Biochemist: The target is a flavodoxin-like domain-containing protein from Bacillota, and the site mixes exposed hydrophobic side chains with acids and lysines. How does a helical minibinder cover the greasy parts without stranding charges away from water?

The target sequence is MKTLIVYGTKHGTTEKCSKLLKNKLSGEVVIINIKKENMPDITAFNNIIIGGSIYMGQIQKEVKNFSRENINVLKEKRVGVFICGLNEKDIEAQLNNAFPEELLTNAVAKECFGGECILKNMDFFERFIMKKVGKIDKDTSKISEENINKFIQLINDDYSSR

The starting binder is GIIEEIKRAIKALEPYTDEDARNRRRQAKIALEVVEKELEEARRKGDRKRIAEVRRDMRMLLGLVRQYLRYIRRKAAEEALQ

Modelled complex:
């Protein structure tokens, strides 16, 4: 069983969640930061997990493009999708905006893992915006272990071959 | 005034279509709406201390947008030389 995790991250939370997934998923797991690394041949993997951060309602363009450009291959794979963010309202709407409908319909797991705001990892512009728009002026971590574990269980639940 | 200066600075980001520039332009527009509402409320209440605080936030927003404008203009000029 071979799993690929493709993620986009800006401040590290999605990377942290991807590493947590790797540590708990069964089999061989390869992690790719879509902004920094070359994509391997995705057809070589049984499971494909795609994740990204939501900023102002949008997932990273690279993650959205990856899903769209590879939809024909992804439809034939066991796929999980996840988002990271501090906005816990309208999660289904956020997922629908982040990923193609065909991918969401066929995904074996789709979750929001929560998010973080770690001020020292932000520049002055970002901190000002977080304060004025997000009403967040201190470090915040709201990562959902429950949702991560649920996602892992759904990915690890495999009746396939011997 | 300062509001018009902020609006001009935000509009100056419009030609830059990369994801970071678009996100920062969107964020700055929303922040301006927030501080405009805060200023209206502070004026309605006659709260001089709050008015001064909001004006400081507006100056900070203007400076941050202008700083980013300098950065993105330099980046675009460097890419045009390739």
């Amino acid at each position: 069983m071979k799993t690929l995790i493709v993620y986009g991250t800006k401040h590290g939370t999605t990377e942290k969640c991807s590493k947590l997934l790797k540590n708990k998923l069964s089999g061989e797991v390869v992690i790719i930061n879509i902004k920094k690394e070359n994509m391997p041949d995705i057809t070589a993997f049984n499971n494909i997990i795609i994740g990204g951060s939501i900023y102002m309602g949008q997932i990273q363009k690279e993650v959205k493009n990856f899903s769209r450009e590879n939809i024909n291959v992804l439809k034939e794979k066991r796929v999980g999708v996840f988002i990271c963010g501090l906005n816990e309202k309208d999660i289904e709407a956020q997922l629908n905006n982040a990923f193609p409908e065909e991918l969401l319909t066929n995904a074996v797991a789709k979750e929001c893992f929560g998010g973080e705001c770690i001020l020292k990892n932000m520049d002055f512009f970002e901190r000002f915006i977080m304060k004025k728009v997000g009403k967040i002026d201190k470090d915040t971590s709201k990562i959902s272990e429950e949702n991560i574990n649920k996602f892992i269980q759904l990915i690890n639940d495999d009746y396939s071959s011997r | 005034g300062i509001i018009e200066e902020i609006k001009r600075a935000i509009k100056a980001l419009e030609p830059y279509t990369d994801e970071d520039a678009r996100n920062r332009r969107r964020q700055a527009k929303i922040a301006l709406e927030v501080v405009e509402k805060e200023l209206e409320e502070a004026r309605r209440k006659g709260d001089r201390k709050r008015i001064a605080e909001v004006r400081r936030d507006m100056r900070m927003l203007l400076g941050l947008v202008r700083q980013y404008l300098r950065y993105i203009r330099r980046k675009a000029a460097e890419e045009a030389l390739q």

Structural biologist: We can follow that through the mutations. All structures and binding effects here are computed predictions, not measurements. Each design is compared with the parent sequence, the best one so far.

Biochemist: What does A31V do, in the binder's second helix?

Structural biologist: A31 only grazes target F128, I129 and V133. With valine, predicted affinity decreases. V31 rests against F128 and I129, but its branched side chain may crowd the interface or suit the helix less well.

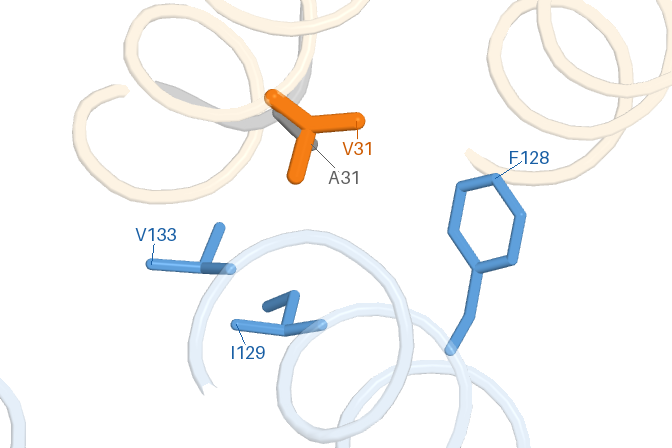
A31V beside target F128, I129 and V133, with the old side chain gray, the new one orange and target residues blue. Each close-up shows one of several predicted models, with close polar atoms joined by dashes; a bond that most other predictions lack is treated as absent in the text.

Biochemist: And E38Q, further along that helix?

Structural biologist: E38 forms salt bridges with target K132 and K135. This design is far less likely to bind, by the model, which cannot place it reliably. Glutamine is similar in size, so the lost charge is the probable cause.

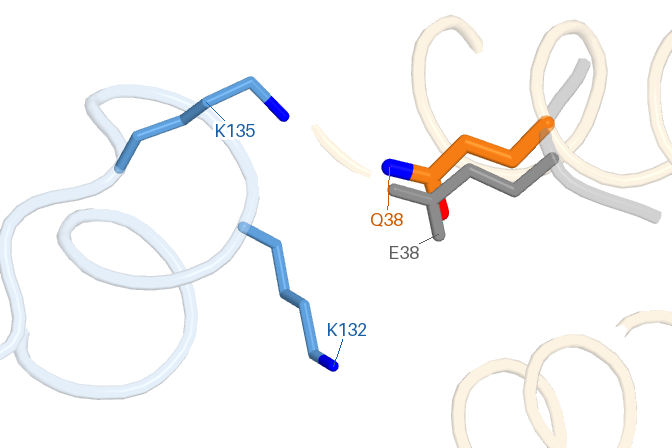
E38Q with target K132 and K135.

Biochemist: What about V34I?

Structural biologist: V34, in helix 2, lightly brushes target K132 and K135. Predicted affinity stays about the same. Isoleucine contacts target K132 and V133, while binder E38 loses its bridge to K135, so gain and loss may cancel.

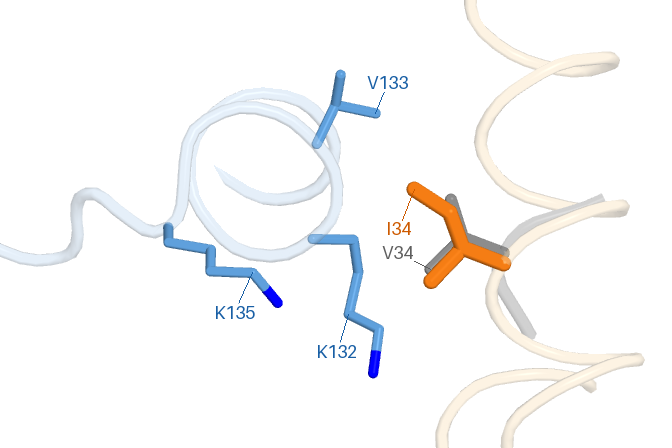
V34I with target K132, V133 and K135.

Biochemist: How does M60I fare, in helix 3?

Structural biologist: M60 lies against target F128. The design is about as likely to bind, by the model. Isoleucine keeps that contact and binder V35 now meets target K132. Either hydrophobic side chain seems adequate.

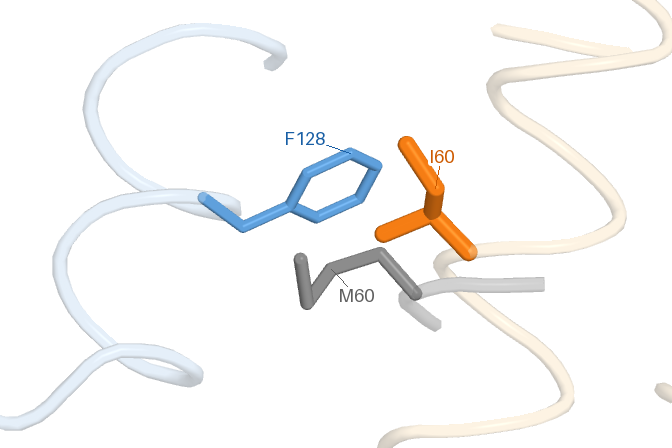
M60I with target F128.

Biochemist: And I30T, in helix 2?

Structural biologist: I30 touches target V133. There is little change in predicted affinity. Threonine reaches both V133 and target M56, suggesting that this position tolerates something smaller and more polar.

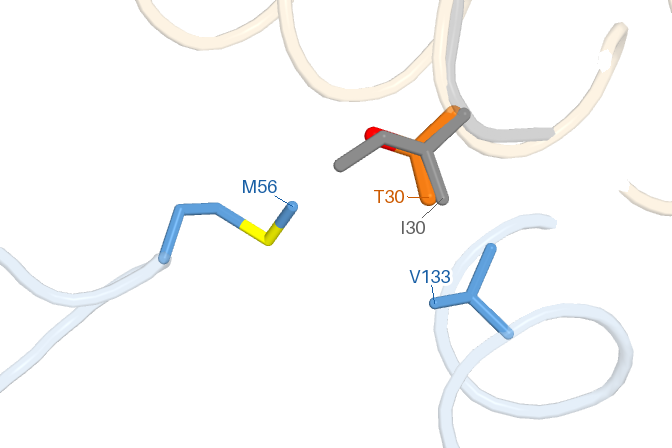
I30T with target M56 and V133.

Biochemist: What happens with Q27M?

Structural biologist: Q27, a helical turn earlier, sits against target M56 and I129. Predicted affinity is essentially unchanged. Methionine keeps both partners and binder Y68 gains contact with target F125, apparently to little benefit. The starting binder remains the parent sequence.

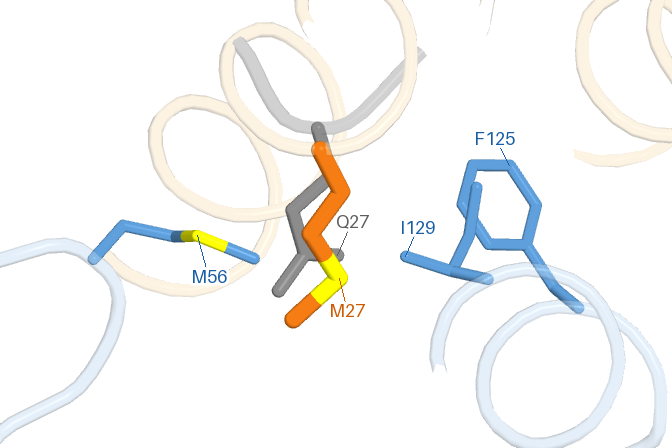
Q27M with target M56, F125 and I129.

Biochemist: What about R24L/D57Y?

Structural biologist: R24, in helix 2, pairs with target D123 and E126 and leans on F125. D57, in helix 3, touches target F128 and forms a salt bridge with K132. Predicted affinity decreases sharply, and no dependable binding geometry emerges. Lost charge pairing is a plausible cause, but this design cannot separate the two mutations.

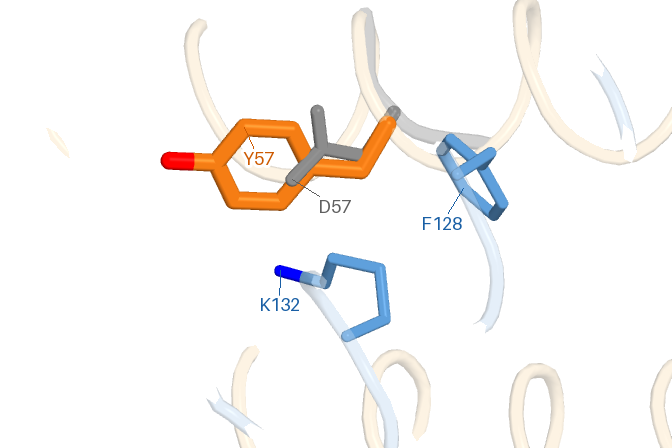
D57Y from R24L/D57Y, laid onto the parent's pose, with target F128 and K132.

Biochemist: And E19Q?

Structural biologist: E19, early in helix 2, hydrogen-bonds to the backbone of target K61 but lies near the acid E62. The design is more likely to bind, by the model, and becomes the parent sequence. Q19 bonds to the backbones of target I59 and K61 and touches Q60, while binder R26 gains a bond to the backbone of target M56. The amide probably helps by removing repulsion and supplying a hydrogen-bond donor.

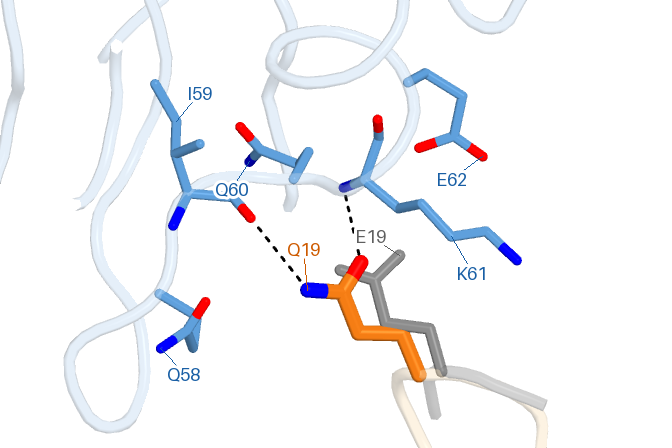
E19Q with target Q58, I59, Q60, K61 and E62.

Biochemist: What does D57T/L61E do?

Structural biologist: Both old residues contact target F128, and D57 also pairs with target K132. There is a large decrease in predicted affinity, with the binder's placement left uncertain. Removing a salt bridge and putting a carboxylate against an aromatic ring could each contribute.

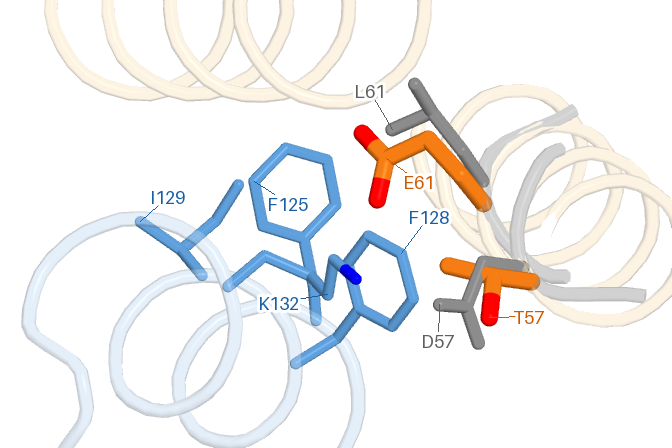
D57T/L61E laid onto the parent's pose, with target F125, F128, I129 and K132.

Biochemist: And D57Y alone?

Structural biologist: That replaces the same aspartate beside target F128 and K132. By the model, the design is much less likely to bind, and it has no trustworthy pose. So this mutation is damaging even without R24L, perhaps through lost charge, added bulk or both.

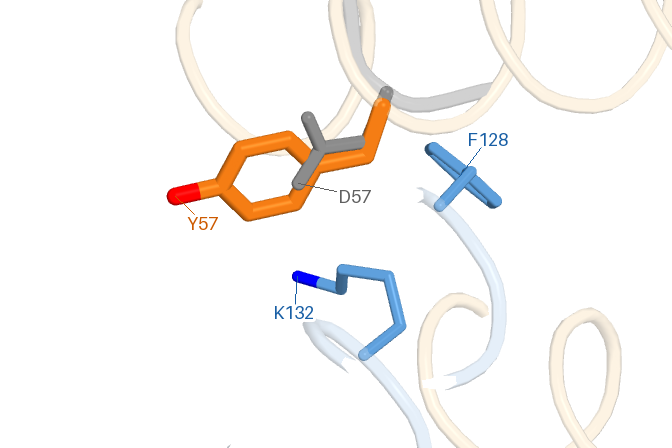
D57Y laid onto the parent's pose, with target F128 and K132.

Biochemist: How about R24N?

Structural biologist: R24 bridges target D123 and E126 and contacts F125, although it lies near the positive target K10. Predicted affinity decreases steeply, and the complex cannot be modelled with confidence. Short, neutral asparagine presumably replaces neither arginine's reach nor its charge.

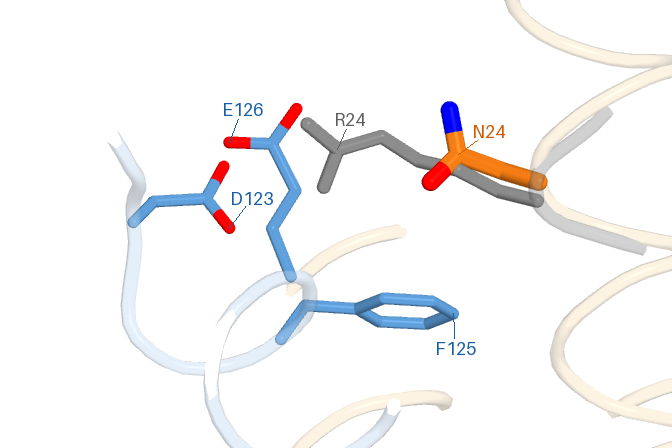
R24N laid onto the parent's pose, with target D123, F125 and E126.

Biochemist: What happens with Q19K?

Structural biologist: Q19 bonds to the target backbone at I59 and K61 and touches Q60. With lysine the design is far less likely to bind, by the model, and its contacts are uncertain. Lysine might seem a partner for target E62, but it cannot both donate and accept hydrogen bonds, and target K35 and K61 may repel it.

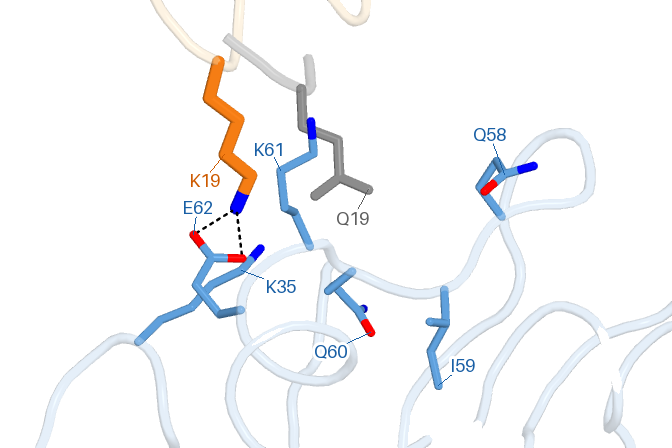
Q19K with target K35 and Q58 through E62.

Biochemist: And R22Q?

Structural biologist: R22, in helix 2, has no persistent contact with the target. Predicted affinity increases, so R22Q joins E19Q in the parent sequence. Glutamine has no steady partner either, and binder R26 loses its hydrogen bond and packing with target M56. The contacts don't explain this gain.

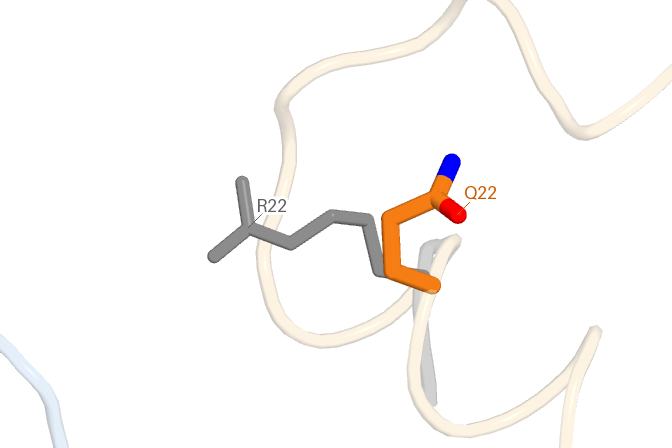
R22Q, with no target residue close enough to draw.

Biochemist: What does the reversal Q19E do in this background?

Structural biologist: Q19 still holds the target loop from I59 to K61. Predicted affinity decreases. Glutamate keeps only the K61 backbone bond and again sits near target E62, while binder N23 and R24 lose packing against target M56 and E126, respectively. That supports a preference for the neutral amide.

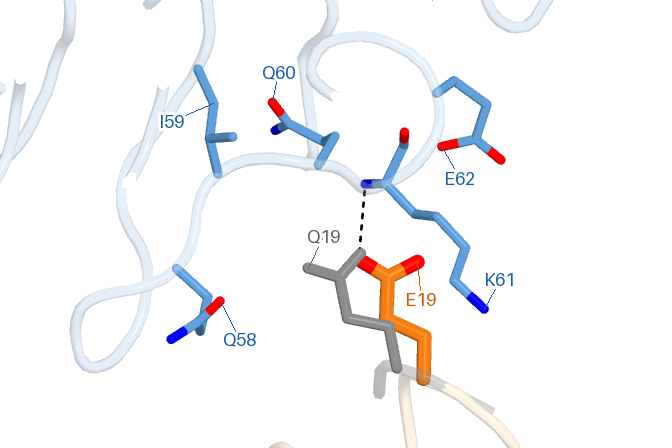
Q19E with target Q58 through E62.

Biochemist: What about Q27G/V34E?

Structural biologist: Q27 contacts target M56 and I129, while V34 just skims target K132. The design is more likely to bind, by the model, and both mutations enter the parent sequence. E34 forms a salt bridge with target K135. G27 hardly reaches the target, but binder A28 and V65 now meet target F125, and binder Q19 rests on target K61. The new charge pair, a closer fit around glycine, or both may be responsible.

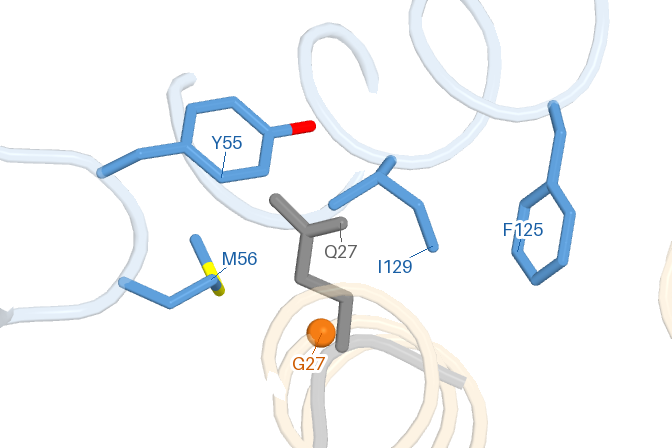
Q27G from Q27G/V34E, with target Y55, M56, F125 and I129.

Biochemist: And G27F/A28F?

Structural biologist: G27 has only glancing contact with target M56, I129 and V133, and A28 touches target F125. Predicted affinity decreases greatly. The rings do engage those residues, but binder Q19 loses its backbone bonds and its contact with target Q60, touching Q58 instead. The combined bulk may lever the helix away from that loop.

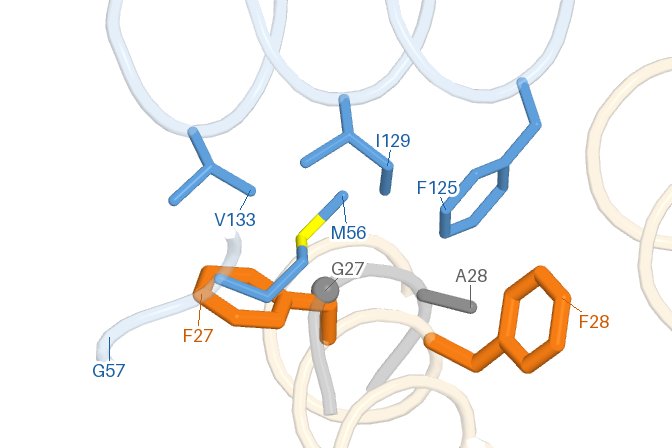
G27F/A28F with target M56, G57, F125, I129 and V133.

Biochemist: How does Q19E/I30K fare?

Structural biologist: Q19 engages target I59, Q60 and K61, and I30 touches target V133. This design is less likely to bind, by the model. E19 trades the backbone bonds for a salt bridge with target K35, still near E62. K30 contacts target M56 and V133, binder E34 meets target K132, and binder E38 regains target K135. Q19E's earlier result makes it a suspect, though I30K's share is unknown.

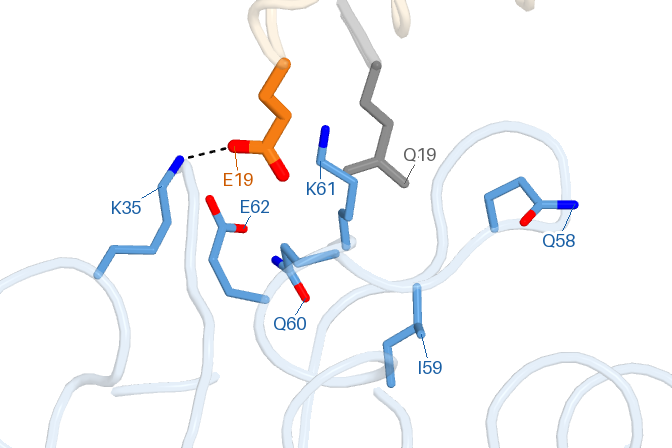
Q19E from Q19E/I30K, with target K35 and Q58 through E62.

Biochemist: And E38Y?

Structural biologist: In this parent sequence, E38 pairs with target K132. Tyrosine brings a large decrease in predicted affinity. It hydrogen-bonds to the K132 backbone, and binder E34 gains contact with target V133, but binder D20 loses its salt bridge to target K10 and binder R24 its packing against target E126. As with E38Q, a neutral residue seems a poor substitute for the acid.

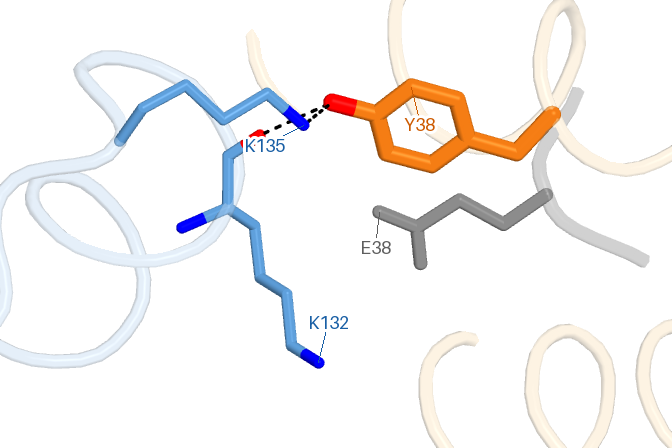
E38Y with target K132 and K135.

Biochemist: Which design is best overall?

Structural biologist: The one carrying E19Q/R22Q/Q27G/V34E. By the model, it is far more likely to bind than the starting binder, and its interface is predicted with confidence.

Its sequence is GIIEEIKRAIKALEPYTDQDAQNRRRGAKIALEEVEKELEEARRKGDRKRIAEVRRDMRMLLGLVRQYLRYIRRKAAEEALQ

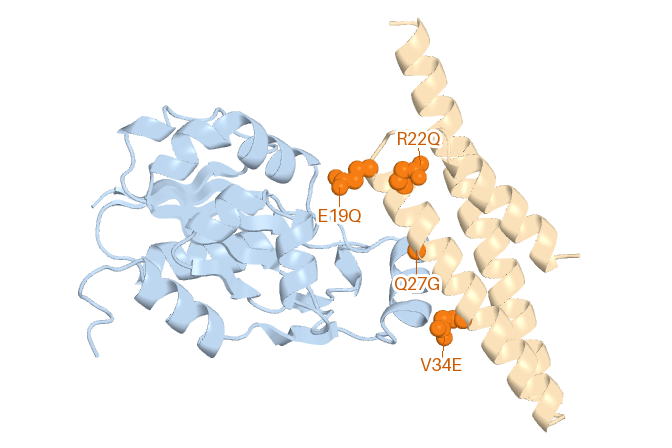
The final complex, with the target pale blue, the binder pale orange and the side chains that differ from the start as orange spheres.

Biochemist: So what does this target want from a binder?

Structural biologist: The predictions favor a hydrophobic center flanked by matched charges. Binder M60, L61, L64, V65 and Y68, with A28, cover target F124, F125 and F128. Around them, the favored residues are arginine at binder position 24, for target D123 and E126, and acids at positions 38 and 57, for target K132. Binder D20 and E34 add bridges to target K10 and K135. At binder position 19, glutamine suits the target's loop backbone better than glutamate or lysine, and at 22 glutamine is preferred to arginine for unclear reasons.

Threonine at binder position 30 and isoleucine at 60 are tolerated, while G27 and E34 are supported only as a pair. The predictions disfavor removing the charge at 24, 38 or 57, valine at 31, and phenylalanines together at 27 and 28. Extra packing does not appear to repay the loss of well-placed salt bridges or backbone hydrogen bonds.